The target is a ferritin-like domain-containing protein from an unclassified Synechococcus.

Target sequence: MGSVHPRVLAALGRALSLELTSVQQYITHACLADLWQLNEPAALFRSEAGAEMQHSERIIQCMLSLGVAPASSQLRPVSSAEDLEGLLLADIQLENDLIFHYTESMRFCLLISDHLHVNFFKSLLEEEQQHAADLVKWLKVLQES

Starting binder sequence: DEDKEAFRRVLKRFLRQNPGKFDSLMDMKEALADYLFDNPDDDEEVKDFYDGIEDDIEFIPEMIEREFERRQ

Predicted complex (target, then binder):
């Protein structure tokens, strides 16, 4: 068993914290959309929460495969807003934070020749890039209506 | 290939600031990562090369390994 670099382990732990925060944020936004009687936005936010929960599971599986239990995750404060446009802006920022973290994690793995985890972080990066693009498209449609 | 030359320049700057030997290749890679974190201008110089990672994923670790071997 080759040892994994401690900074890769730290990157996995940070990723888990960000993903669990994103789950909580998307659920919060879905519930706000319910209160505002916006059924389609609520369903879309719940779908995003489900996707981020699946990311959390992949990160935990990766950590367990390395022989480490996930540490206690510290959730970050979720972002909220008073209308749908504000919720989307907060969610786009969250996706950009995830994109930044996965990009930096992937780059570090490349420098140390940890190609397994290059591919791991790249896969998550590509999915979050798509999530961000979808949110930006949704925001643009909302702003034009 | 300008992106590879940019990385070579940054790597050479790093090595000039770290003139001693590294105990292992991994130690040199860790030090380079710390250097890029601490020197954002150099990190920005190579940023476009990192973003094109699919085109030449092995170039960066191969270049680092070659320089490690030269310092042995």
């Amino acid at each position: 068993m080759g040892s994994v670099h401690p900074r890769v382990l730290a990157a996995l732990g940070r990723a888990l914290s960000l993903e669990l925060t994103s789950v909580q944020q998307y659920i919060t936004h879905a519930c706000l959309a319910d209160l505002w009687q916006l059924n389609e936005p609520a369903a879309l936010f719940r779908s995003e929460a489900g996707a981020e929960m699946q990311h959390s599971e992949r990160i935990i599986q990766c950590m367990l495969s390395l022989g480490v239990a996930p540490a206690s995750s510290q959730l970050r404060p979720v972002s909220s807003a008073e209308d749908l446009e504000g919720l989307l802006l907060a969610d786009i920022q969250l996706e950009n934070d995830l994109i930044f973290h996965y990009t930096e994690s992937m780059r570090f793995c490349l420098l140390i020749s940890d190609h397994l985890h290059v591919n791991f972080f790249k896969s998550l990066l590509e999915e979050e890039q798509q999530h961000a693009a979808d949110l930006v498209k949704w925001l643009k449609v909302l702003q034009e209506s | 290939d300008e992106d590879k030359e940019a990385f070579r320049r940054v790597l050479k700057r790093f090595l000039r600031q770290n003139p001693g030997k590294f105990d292992s290749l991994m130690d040199m890679k860790e030090a380079l990562a710390d250097y890029l974190f601490d020197n954002p201008d150099d990190d920005e110089e190579v940023k476009d090369f990192y973003d094109g990672i699919e085109d030449d994923i092995e170039f960066i670790p191969e270049m680092i390994e070659r320089e490690f071997e030269r310092r042995q």

All structures and binding changes here are computed, not measured, and reflect how a model judges each variant's interface.

The first variant combines A33E and E54D in the binder and is a poorer predicted binder than its parent, the starting design. A33, on the binder's second helix, rests against target F108, while E54, on the third helix, forms a salt bridge with target K122. The replacements put a charge beside an aromatic ring and shorten the acid that reaches the lysine. Either could be costly, but the variant has no reliable pose to show which.

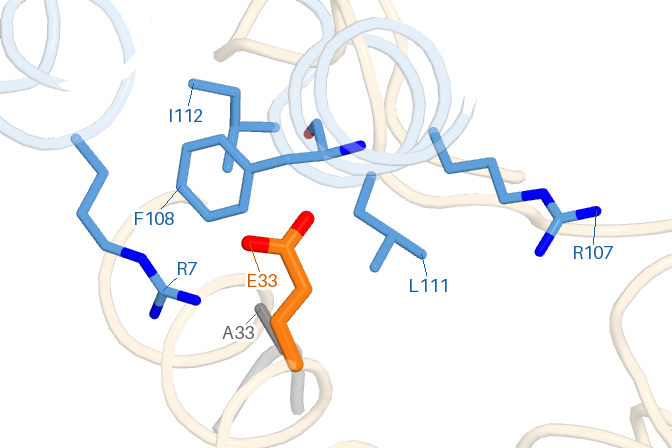
A33E laid onto the parent's pose near target F108, L111 and I112, with the old side chain gray, the new one orange and target residues blue. Each close-up shows one of several predicted models, with close polar atoms joined by dashes; the description keeps to bonds found in a majority of the models.

M26Q leaves predicted affinity about the same. On the second helix, M26 packs against target I112, whereas glutamine hydrogen-bonds to that residue's backbone. Binder A33 and L36 gain packing on target L111, but polar links to target H5, R107 and H115 disappear. The gains and losses may cancel, and the starting design remains the parent.

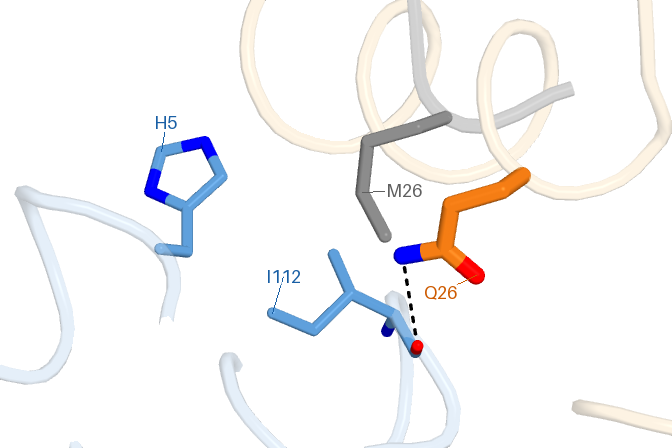
M26Q with target H5 and I112.

With E30K and L36F, both on the second helix, predicted affinity is lower. Binder E30 packs on and hydrogen-bonds to target H5, and lysine cannot accept a hydrogen bond as glutamate can. L36 only grazes target L111, yet phenylalanine might need more room than is available. The model cannot place this variant with confidence, so both explanations are tentative.

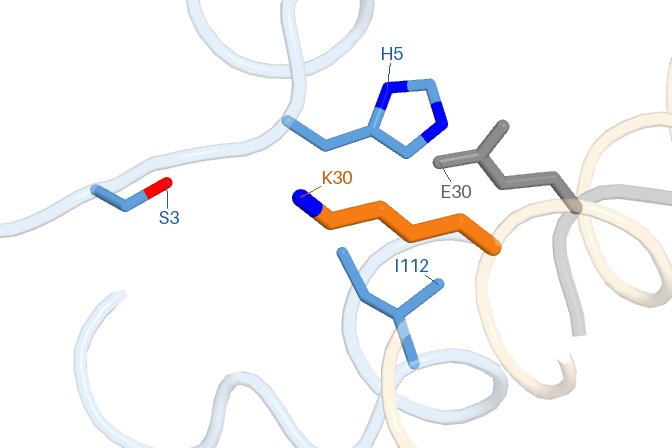
E30K with target S3, H5 and I112.

Pairing A33Q with I64F also gives a poorer predicted binder. Glutamine is uncharged, but it is much longer and more polar than the alanine lying against target F108. Binder I64, at the fringe of target L111, becomes bulkier too. No dependable pose emerges, and crowding at either position is possible.

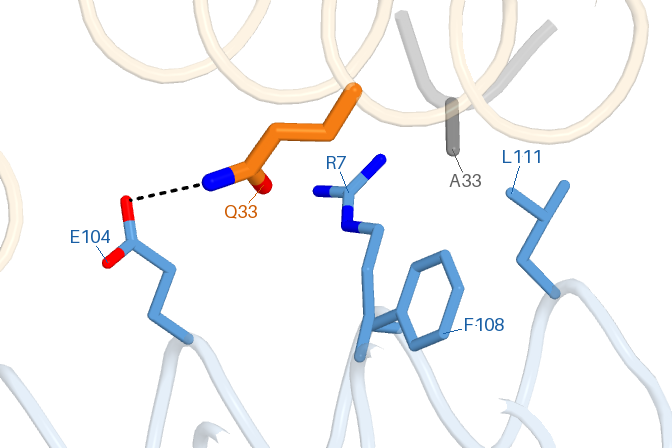
A33Q with target R7, E104, F108 and L111.

Predicted affinity is lower for E54D with E58L, both on the third helix. Aspartate may fall short of target K122, and leucine cannot make the side-chain hydrogen bond that E58 offers target H115. The variant's placement is uncertain, and since E54D again has a companion, its own effect is unknown.

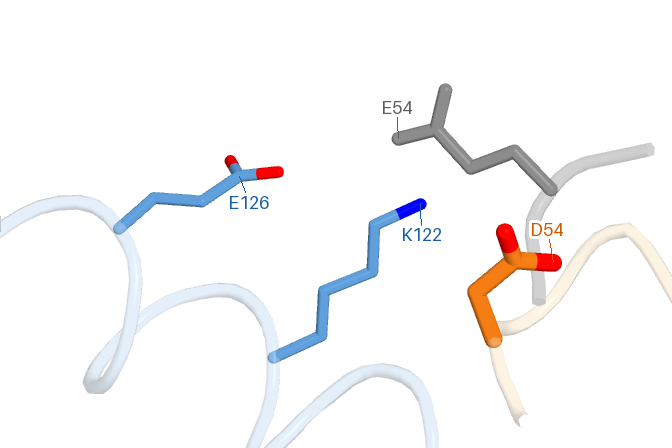
E54D laid onto the parent's pose, with target K122 and E126.

The variant carrying M26V and A33D is a poorer predicted binder. Valine has less reach toward target I112 than methionine, and aspartate brings a charge to the nonpolar contact with target F108. Both residues also favor helices less than those they replace. These are plausible costs, though there is no trustworthy pose to check them against.

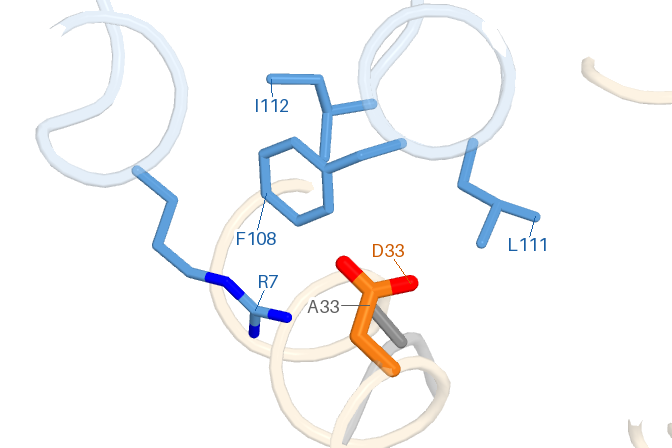
A33D laid onto the parent's pose, with target R7, F108, L111 and I112.

E30D and L32M together lower predicted affinity. Aspartate keeps the charge of binder E30 but shortens the side chain that meets target H5. L32 makes only glancing contact with target L111, so methionine might matter more to the binder's own packing. The model settles on no clear arrangement, and the starting design is still the parent.

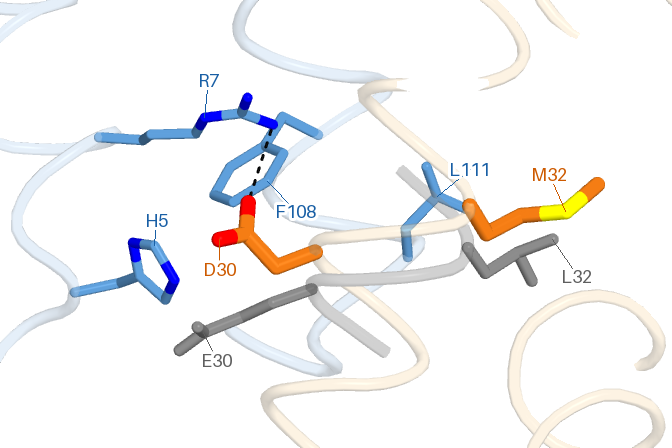
E30D and L32M with target H5, R7, F108 and L111.

Y50F with P61N, both on the third helix, makes a far better predicted binder. Y50 packs against target R107, L110 and L111, while phenylalanine only brushes R107 and L111. P61 lies against target S113, and asparagine keeps no consistent contact. The binder also shifts: its E30 now packs on target I112, A33 reaches L111, and D34 takes over from E30 in hydrogen-bonding to H5, while M26 and K29 lose their packing on I112.

Since both replaced positions touch the target less, the benefit probably comes from the new seating. Removing a hydroxyl or relieving a helix of proline could allow it, but neither is tested alone. This variant becomes the parent.

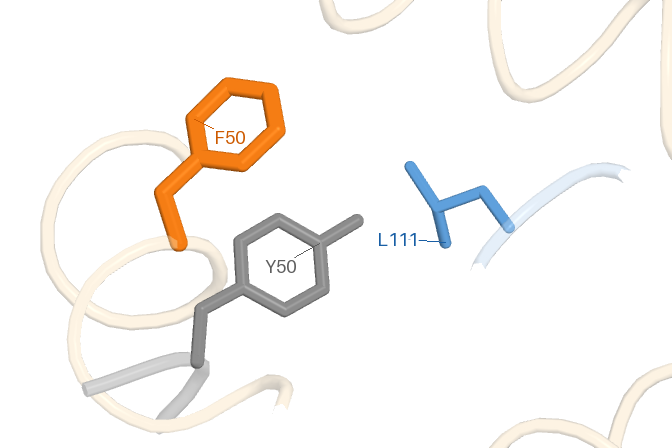
Y50F with target L111, the old binder laid onto the new pose.

Against this new parent, E30K with I57L has far lower predicted affinity. Lysine still packs on target H5 and I112, and leucine, like I57 on the third helix, still packs on target L110. The contacts therefore do not explain the drop. One possibility is that reversing the charge at position 30 is unfavorable near target H5 and R7.

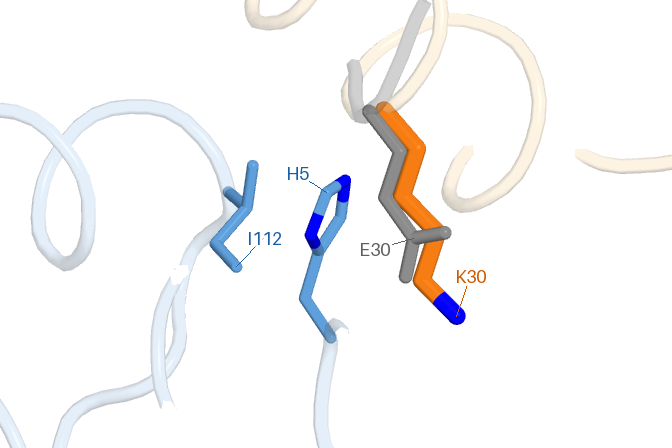
E30K with target H5 and I112.

L36A and F37W yield a far poorer predicted binder, with no convincing pose. Binder F37, on the second helix, packs against target E104 and F108, and the larger tryptophan may not fit there. Alanine meanwhile removes most of a leucine at the edge of target L111, which could leave a gap. The two effects cannot be separated.

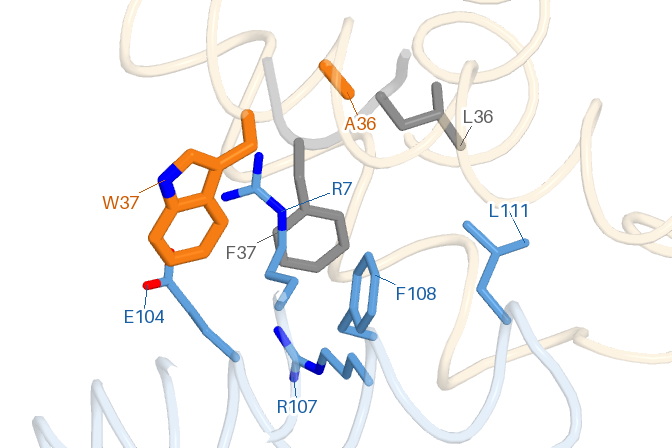
F37W and L36A with target R7, E104, R107, F108 and L111.

On its own, K29A sharply lowers predicted affinity. Binder K29, on the second helix, hydrogen-bonds to S113 in a target loop. Alanine has neither the reach nor the amino group for this, and the model no longer docks the binder with confidence. The lysine appears to help fix the pose, although its charge could matter alongside the hydrogen bond.

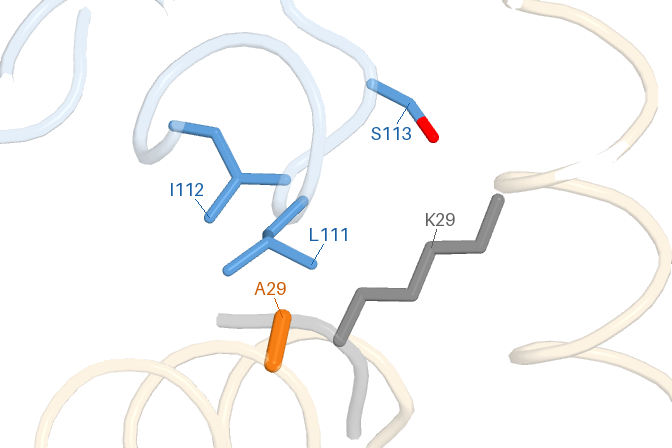
K29A with target L111, I112 and S113.

Predicted affinity is far lower with D34E. From the second helix, D34 hydrogen-bonds to target H5 and forms a salt bridge with target R7. Glutamate adds just one methylene group, yet the pose becomes unreliable. Because the charge is preserved, the likely issue is geometry: the shorter side chain may hold its carboxylate where it can serve both partners.

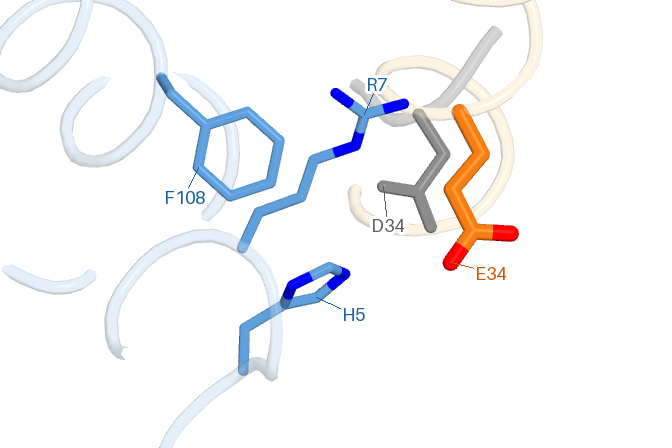
D34E laid onto the parent's pose, with target H5, R7 and F108.

A33V with L36M is a much poorer predicted binder and has no well-defined placement. Binder A33 now sits against both F108 and L111 of the target, and L36 skims L111. Valine is nonpolar, so size could be the difficulty shared by all the replacements tried at position 33. Each comes with a second change, however, which leaves that an inference.

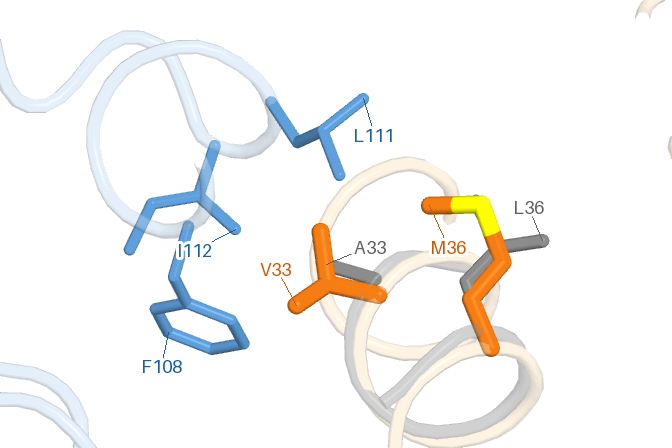
A33V and L36M laid onto the parent's pose, with target F108, L111 and I112.

Combining E30Y and D38W leaves predicted affinity far lower. Tyrosine puts a ring where binder E30 fits against target H5 and I112. Tryptophan removes the salt bridge from D38, farther along the second helix, to target R7. Added bulk and lost negative charge could both contribute, but the modelled pose is too uncertain to say. The Y50F and P61N design remains the parent.

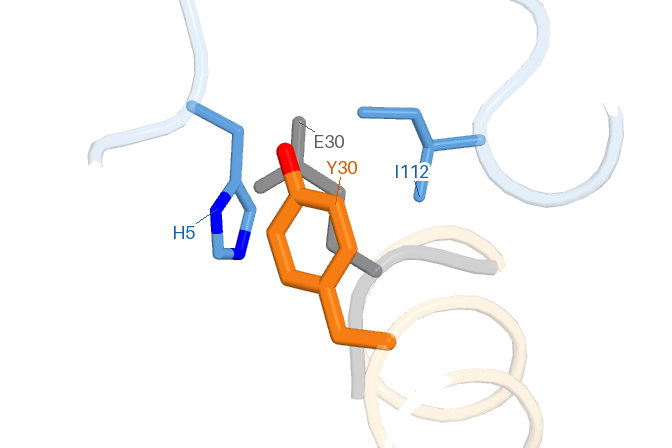
E30Y with target H5 and I112.

The single replacement F50M gives a better predicted binder. Where phenylalanine makes only slight contact with target R107 and L111, M50 forms a hydrogen bond to R107 involving the backbone, and binder I53 gains packing on target L110. The slimmer, more flexible side chain may let the third helix settle more closely on the target. F50M is carried into the new parent.

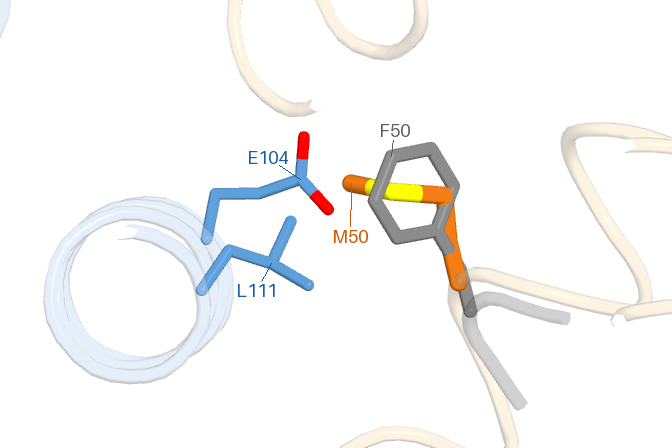
F50M with target E104 and L111.

Predicted affinity is higher when M26Q and I53V are added. M26 lies at the margin of target I112 and S113, whereas Q26 hydrogen-bonds to the I112 backbone. Valine keeps isoleucine's packing on target R107, L110 and L111. Binder M50 gains packing on R107 and L111, and I57 gains L111, although D51 loses a backbone hydrogen bond with R107.

M26Q makes little difference in the starting design, so the gain may come from the smaller valine allowing a snugger fit, from glutamine suiting the shifted pose, or from both. The two replacements pass into the parent.

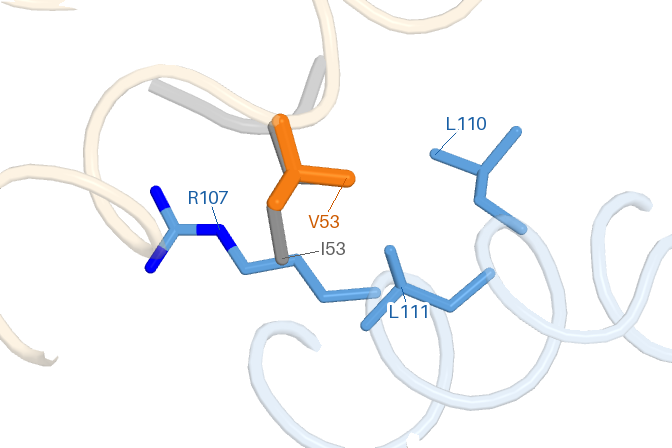
I53V with target R107, L110 and L111.

K12Q and Q17L leave predicted affinity essentially unchanged. Both sit on the binder's first helix and have no lasting contact with the target before or after replacement. That probably explains why losing a charge and adding a nonpolar side chain matter so little here. Neither is kept.

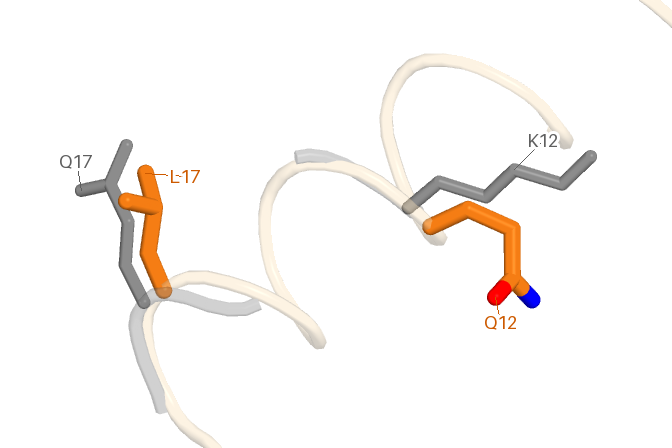
K12Q and Q17L, with no target residue close enough to be drawn.

F37V makes a far poorer predicted binder. Valine still touches target F108 but trades the contact with target E104 for one with R7. Elsewhere, binder L36 loses its packing on target L111, V53 loses its packing on R107, and M50 loses its hydrogen bond to R107. New salt bridges from binder D43 to target R107 and from E54 to K122 do not compensate, and D43 also nears the like-charged target E104. The phenyl ring seems to support the fit of both contacting helices, so the parent keeps it.

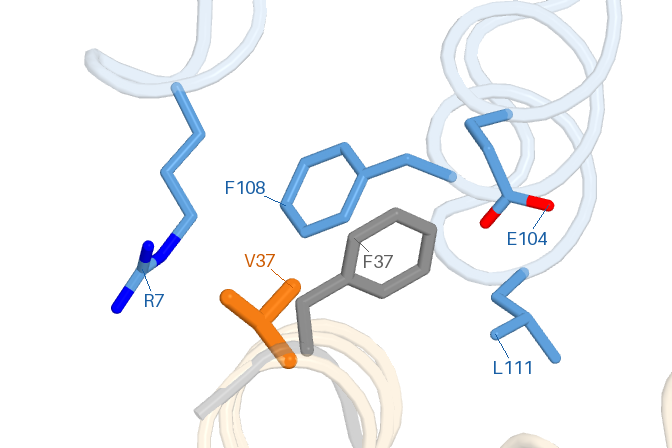
F37V with target R7, E104, F108 and L111.

The best design overall carries M26Q, Y50M (by way of Y50F), I53V and P61N. It is a far better predicted binder than the starting design, and its interface is modelled with confidence.

Final binder sequence: DEDKEAFRRVLKRFLRQNPGKFDSLQDMKEALADYLFDNPDDDEEVKDFMDGVEDDIEFINEMIEREFERRQ

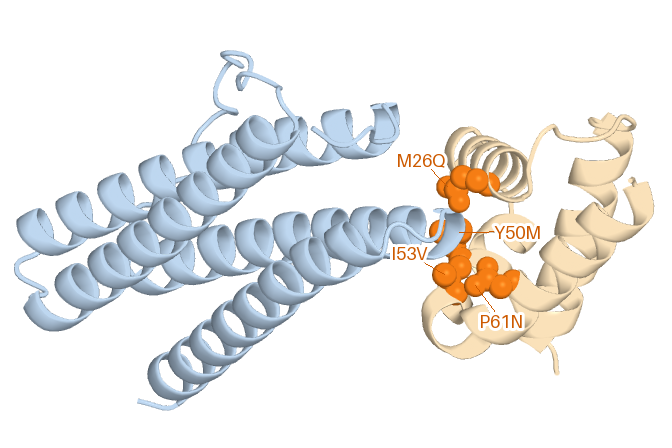
The final complex, with the target pale blue, the binder pale orange and side chains that differ from the start as orange spheres.

The predictions favor a binder whose second and third helices cover the target's helical patch of R107, F108, L110, L111 and I112 with closely fitted nonpolar side chains. Small A33 meets F108 and L111, aromatic F37 meets E104 and F108, and L36, F49, M50, V53 and I57 gather around L111. Methionine is preferred to phenylalanine at position 50, and valine is compatible with the improved fit at 53.

Around that patch, the predictions favor polar groups of the right length: binder K29 for target S113 and D34 for target H5 and R7. In the final model, binder Q26 also bonds to the I112 backbone, E30 lies against H5 and I112, D38 pairs with R7, and E54 pairs with R107.

The clearest things to avoid, each tested alone, are trimming K29 to alanine, lengthening D34 to glutamate and shrinking F37 to valine. Paired replacements also caution, less directly, against enlarging A33, altering E30 or L36, placing tryptophan at 37 or 38, and restoring the starting combination of Y50 and P61.